Biochemist: The target is CSL4 homolog (exos-1), an exosome complex component from Caenorhabditis elegans: MLAETLVAPGDKVLDAIGEYRMGKGLYEANRRIFASVAGFVNVYGFRDKSDNLVQVIEVRRSEDQLDNELLPFHGAIVTAKVMAVGLRFAKCDIISIGDKVYKKRFSALLPKKKLRPLEPELSEPFKNFVRPNDYILAKVCEDAEIKDKFVLSIAEDELGVVLCRGRFGEPMQKVDWNTVVSTRTGKTEPRKMAKVPQKCTLPTQSVA

The starting binder is an antibody Fv: VH: EVQLVQSGAEVKKPGESLKISCKASGYSFTSYWIGWVRQMPGKGLEWMGIIYPGDSDTNYAGKFKDQVTISADKSISTAYLQWSSLKASDTAMYYCARFYDDDYGYFDLWGQGTLVTVSS VL: DIQMTQSPSSLSASVGDRVTITCRASQSISSYLNWYQQKPGKAPKLLIYAASSLQSGVPSRFSGSGSGTDFTFTISSLQPEDIATYYCQQSYSTPYTFGQGTKVEIK

How does it sit?

Structural biologist: All structures and binding outcomes here are computed predictions, not measurements. Numbering runs sequentially along each chain.

The interface centers on target Leu87, a loop residue surrounded by heavy Trp33, Ile50, Asn59 and Phe99 and light Thr94 and Tyr96. Heavy Trp33 and Tyr52 lie against target Arg88, and heavy Asp57 pairs with target Lys112. Light Tyr32 and Tyr92 meet target Lys91, while light Ser93 and Thr94 hydrogen-bond to the backbone of target Val85.

Biochemist: Would heavy D103Y with light S91Y and S93D disrupt binding?

Structural biologist: Yes, predicted binding is weaker. Heavy Asp103 in CDR-H3 only grazes target Lys149, whereas tyrosine rests on target Ala84, Gly86 and Lys91. But the pose shifts, and light Tyr32 and Tyr92 lose contacts with target Lys91. Light Asp93 gives up serine's bond to target Val85 and meets target Lys127, while light 91 stays unengaged. The disturbed light-chain grip may outweigh the gains. The starting design remains the parent.

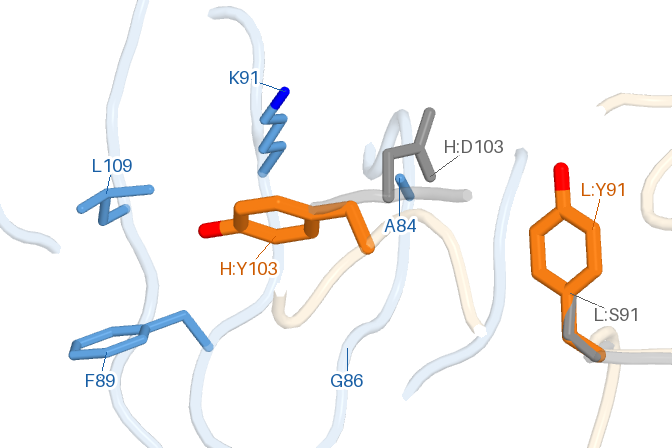
Heavy D103Y and light S91Y near target Ala84, Gly86 and Lys91, with the old binder overlaid on the new pose, old side chains gray, new ones orange and target residues blue. Only one of the repeated predictions is pictured each time, with dashes for its possible hydrogen bonds; the text goes by what most predictions agree on, which may be fewer bonds.

Biochemist: Is binding enhanced by heavy D103S with light A50D?

Structural biologist: No, it is predicted to diminish, so the parent stays. Heavy Ser103 touches target Phe89 and Ile146. Light 50, previously unengaged, forms a salt bridge with target Lys149 but also sits near the like-charged target Asp148. The pose moves, and light Ser93 and Thr94 lose bonds to target Val85. Repulsion and those lost bonds could both contribute.

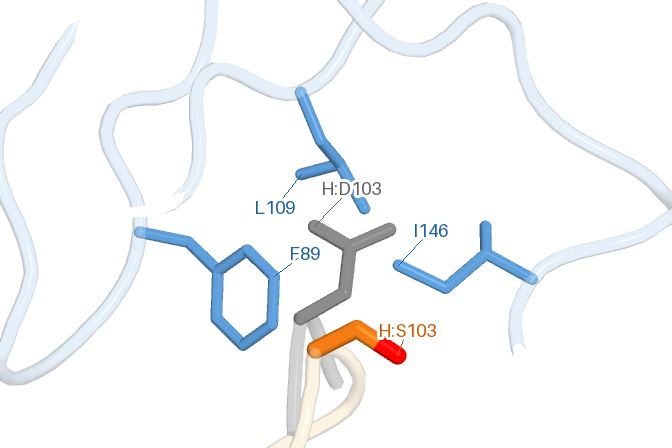
Heavy D103S near target Phe89, Leu109 and Ile146, with the old binder overlaid on the new pose.

Biochemist: What's the binding verdict on heavy D101E, D103Y, G105S and L109Y?

Structural biologist: Favorable: far stronger predicted binding, and this becomes the parent. Heavy Asp101 only brushes the target, but in the shifted pose the longer glutamate hydrogen-bonds to the backbone of target Leu87, Arg88 and Phe89. Heavy Tyr103 lies against target Lys91 and Ser107 and bonds to target Asp93. Heavy Ser105 adds a hydrogen bond to target Lys91, while heavy 109 makes no lasting contact either way.

The unchanged heavy Asp102 also gains a salt bridge to target Lys149, though heavy Asp57 loses its bridge to target Lys112. A better-seated CDR-H3 probably explains the gain, but no single mutation can take credit; heavy D103Y also appears in the weaker first step.

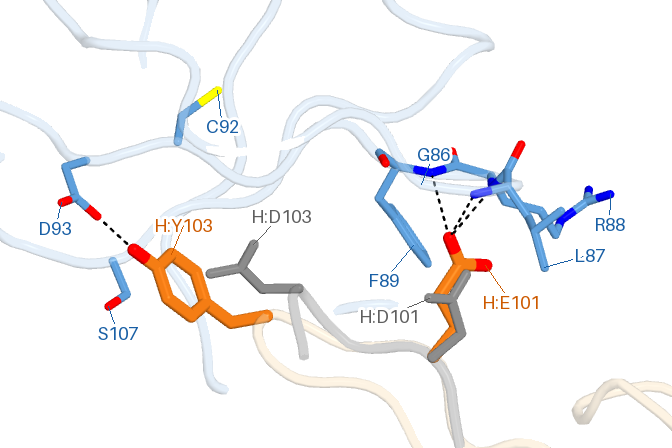
Heavy D101E and D103Y near target Leu87, Arg88, Phe89 and Asp93, with the old binder overlaid on the new pose.

Biochemist: Would light Y92E disrupt binding?

Structural biologist: Yes, predicted binding is severely disrupted, so the tyrosine stays. Its ring rests on target Ala84 and Pro132, a nonpolar patch that probably suits a carboxylate poorly. The mutant has no reliable pose, so its contacts are unknown.

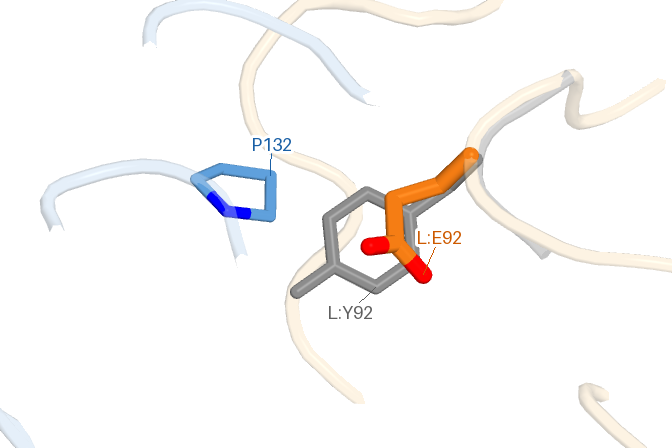
Light Y92E near target Pro132, with the old binder overlaid on the new pose.

Biochemist: Is binding enhanced by heavy D102N with light S93E?

Structural biologist: No, the prediction is essentially unaltered, and the parent stays. Neutral heavy Asn102 keeps the backbone hydrogen bond to target Lys91 but loses the salt bridge to target Lys149, suggesting that bridge is dispensable. In this pose, light 93 has no lasting contact as either residue.

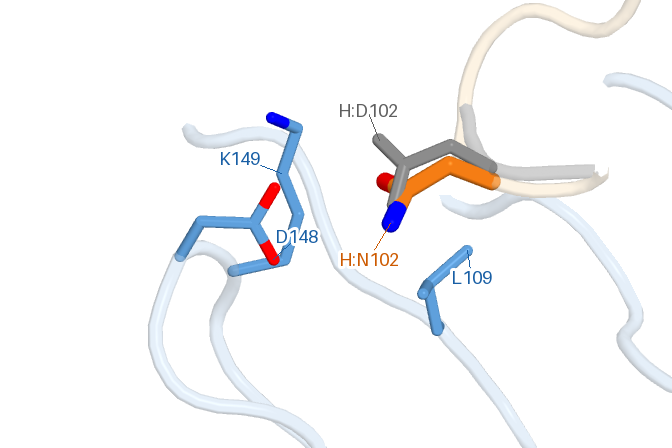
Heavy D102N near target Leu109, Asp148 and Lys149.

Biochemist: What's the verdict on heavy D102N with light S91E, S93E and Y96F?

Structural biologist: Favorable: slightly stronger predicted binding, and all four carry forward. Light Glu91 forms a salt bridge with target Lys91 where serine was unengaged. Heavy Asn102 trades aspartate's contacts for a hydrogen bond to target Asp148, and heavy Tyr103 takes over the backbone bond to target Lys91. Light Glu93 only skims target Val85, and light Phe96 covers target Leu87 as tyrosine did. The new bridge is a plausible cause, though light Y96F also separates this from the previous step.

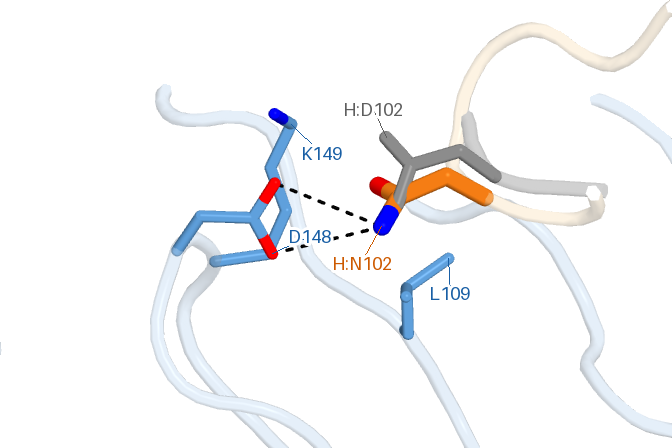
Heavy D102N with target Leu109, Asp148 and Lys149.

Biochemist: Would light S28D, Q55E and S56E disrupt binding?

Structural biologist: No, modeled binding looks undisturbed, and the parent stays. None of these positions engages the target before or after, so the added acids find no partner.

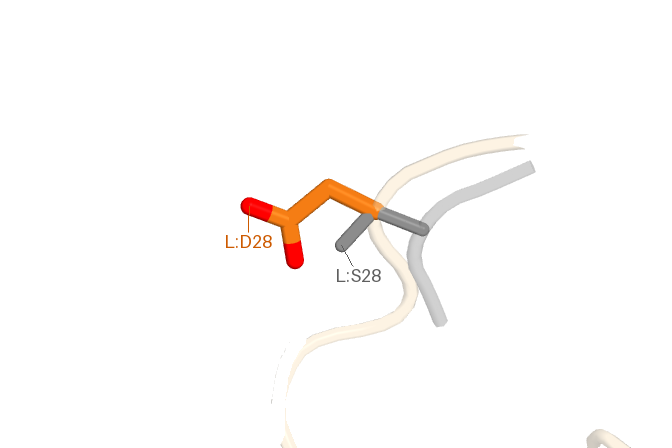
Light S28D, with no target residue close enough to draw.

Biochemist: Is binding enhanced by heavy E101D with light S28D and F96Y?

Structural biologist: No, it is predicted to be about the same, so none is kept. The shorter heavy Asp101 still touches target Phe89 but loses the backbone bonds to target Leu87 and Arg88. Light Tyr96 stays on target Leu87, and light Asp28 is remote. The contacts don't explain why losing those bonds costs so little.

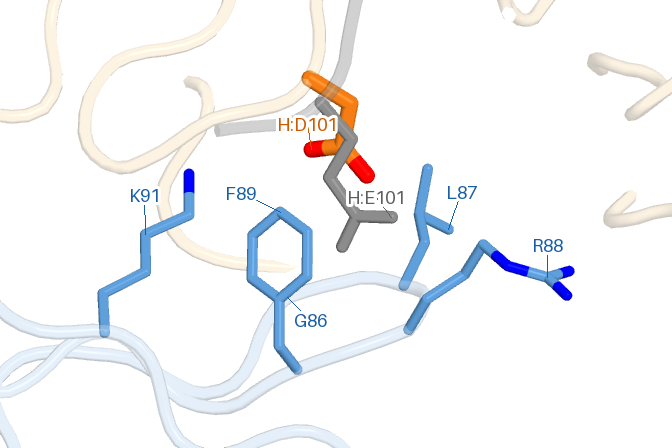
Heavy E101D near target Leu87, Arg88 and Phe89.

Biochemist: What's the verdict on just light S28D and Q55E?

Structural biologist: Indifferent: no real predicted change, and no new parent. Both remain outside the interface. Heavy Asn102 loses its bond to target Asp148 at no apparent cost.

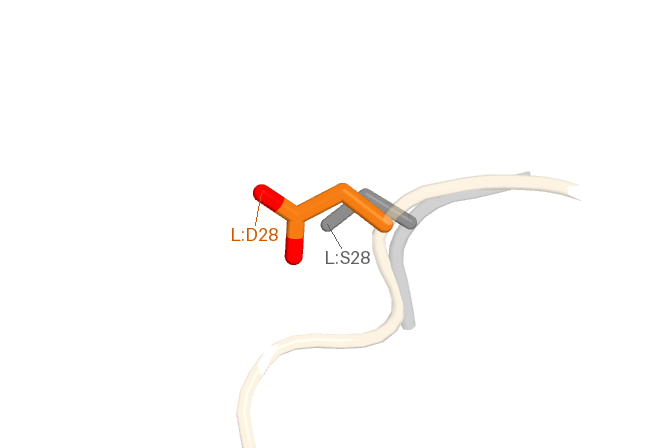
Light S28D, with no target residue within drawing range.

Biochemist: Would heavy D57E with light F96Y disrupt binding?

Structural biologist: No, predicted binding holds level, and the parent stays. Heavy Asp57 now pairs with target Arg88, and the longer glutamate reaches target Lys112 too. Light 96 keeps its contact with target Leu87. The extra bridge brings no evident gain, perhaps because charges pay to shed water when they pair.

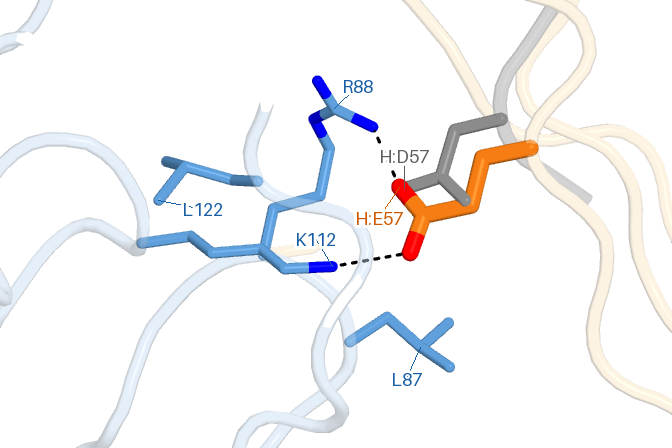
Heavy D57E near target Arg88, Lys112 and Leu122.

Biochemist: Is binding enhanced by heavy Y104F with light S28D and F96Y?

Structural biologist: No, computed binding is essentially unaltered, so these are dropped. Either ring at heavy 104 only grazes target Lys91, either ring at light 96 covers target Leu87, and light 28 stays clear. Neither hydroxyl seems important.

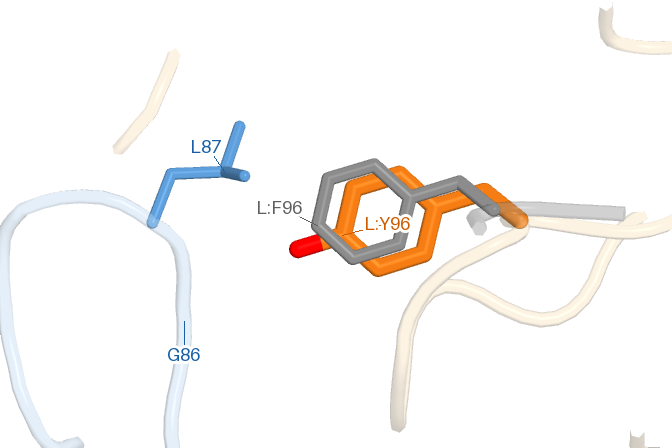
Light F96Y near target Gly86 and Leu87.

Biochemist: What's the verdict on heavy D55E with light S28D, Y32F and F96Y?

Structural biologist: Favorable: slightly stronger predicted binding, making this the parent. Light Phe32 covers target Met83, Ala84 and Lys91 as tyrosine did, light Tyr96 stays on target Leu87, and light Asp28 remains free. Heavy 55 and 57 both lose salt bridges to target Arg88, which gains a hydrogen bond from heavy Tyr52. Phenylalanine may better suit its largely nonpolar patch, but the contacts don't clearly explain the gain.

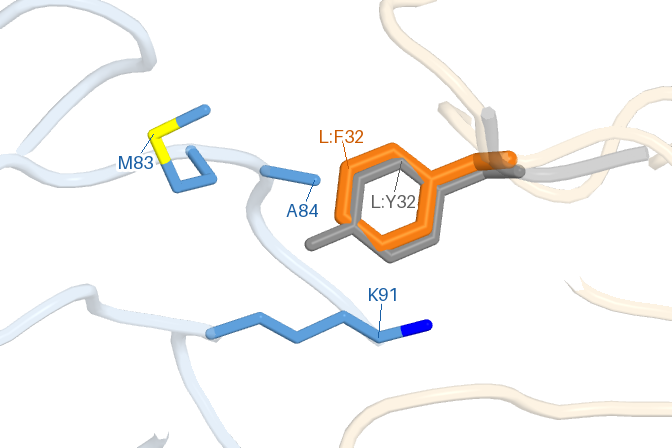
Light Y32F near target Met83, Ala84 and Lys91.

Biochemist: Would light F32E disrupt binding?

Structural biologist: Yes, predicted binding is far weaker, so phenylalanine stays. No trustworthy pose emerges. Although target Lys91 offers a positive charge, losing the ring over target Met83 and Ala84 probably costs much more than pairing could repay.

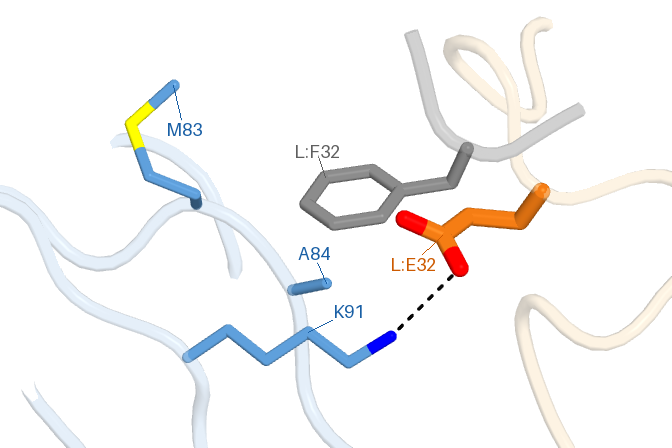
Light F32E near target Met83, Ala84 and Lys91.

Biochemist: Is binding enhanced by heavy E55D and S105N with light F32Y?

Structural biologist: No, it is predicted to diminish, and the parent stays. Heavy Asp55 regains target Arg88, but light Tyr32 loses target Met83. Heavy Asn105 bonds to target Lys91 as serine did, yet light Glu91 loses its bridge to that lysine. The larger amide may crowd the site, though this step doesn't isolate it.

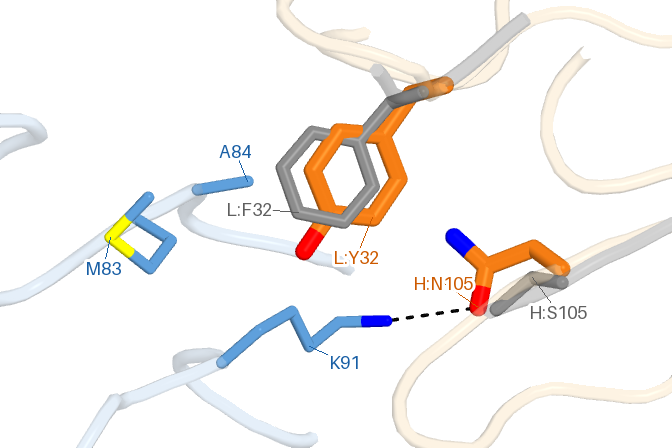
Light F32Y and heavy S105N near target Met83, Ala84 and Lys91.

Biochemist: Which design is best overall?

Structural biologist: The one from step twelve, with a confidently modeled interface and far stronger predicted binding than the start. It carries heavy D55E, D101E, D102N, D103Y, G105S and L109Y, and light S28D, Y32F, S91E and S93E: VH: EVQLVQSGAEVKKPGESLKISCKASGYSFTSYWIGWVRQMPGKGLEWMGIIYPGESDTNYAGKFKDQVTISADKSISTAYLQWSSLKASDTAMYYCARFYENYYSYFDYWGQGTLVTVSS VL: DIQMTQSPSSLSASVGDRVTITCRASQDISSFLNWYQQKPGKAPKLLIYAASSLQSGVPSRFSGSGSGTDFTFTISSLQPEDIATYYCQQEYETPYTFGQGTKVEIK

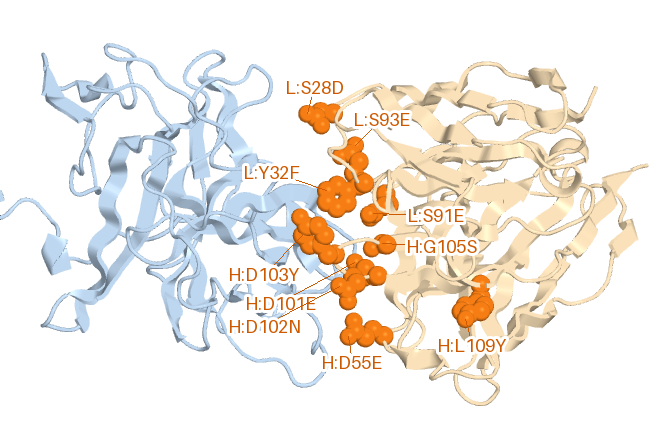
The whole final complex, target pale blue and binder pale orange, with side chains that differ from the start as orange spheres.

Biochemist: So what does this target want from a binder?

Structural biologist: The predictions favor aromatic rings at light 32 and 92, covering target Met83, Ala84 and Pro132. They retain a largely hydrophobic cradle for target Leu87, including heavy Trp33, Ile50, Phe99 and either tyrosine or phenylalanine at light 96.

In CDR-H3, they favor a combination: an acid at heavy 101 beside the target's Leu87 loop, tyrosine at heavy 103 reaching target Asp93, and a small serine at heavy 105 bonding to target Lys91. Glutamate at light 91 may help by pairing with that lysine.

Extra acids outside the interface bring no clear predicted benefit. The predictions suggest caution with a larger residue at heavy 105 or an acid at light 50, and argue most strongly against replacing the rings at light 32 or 92 with glutamate.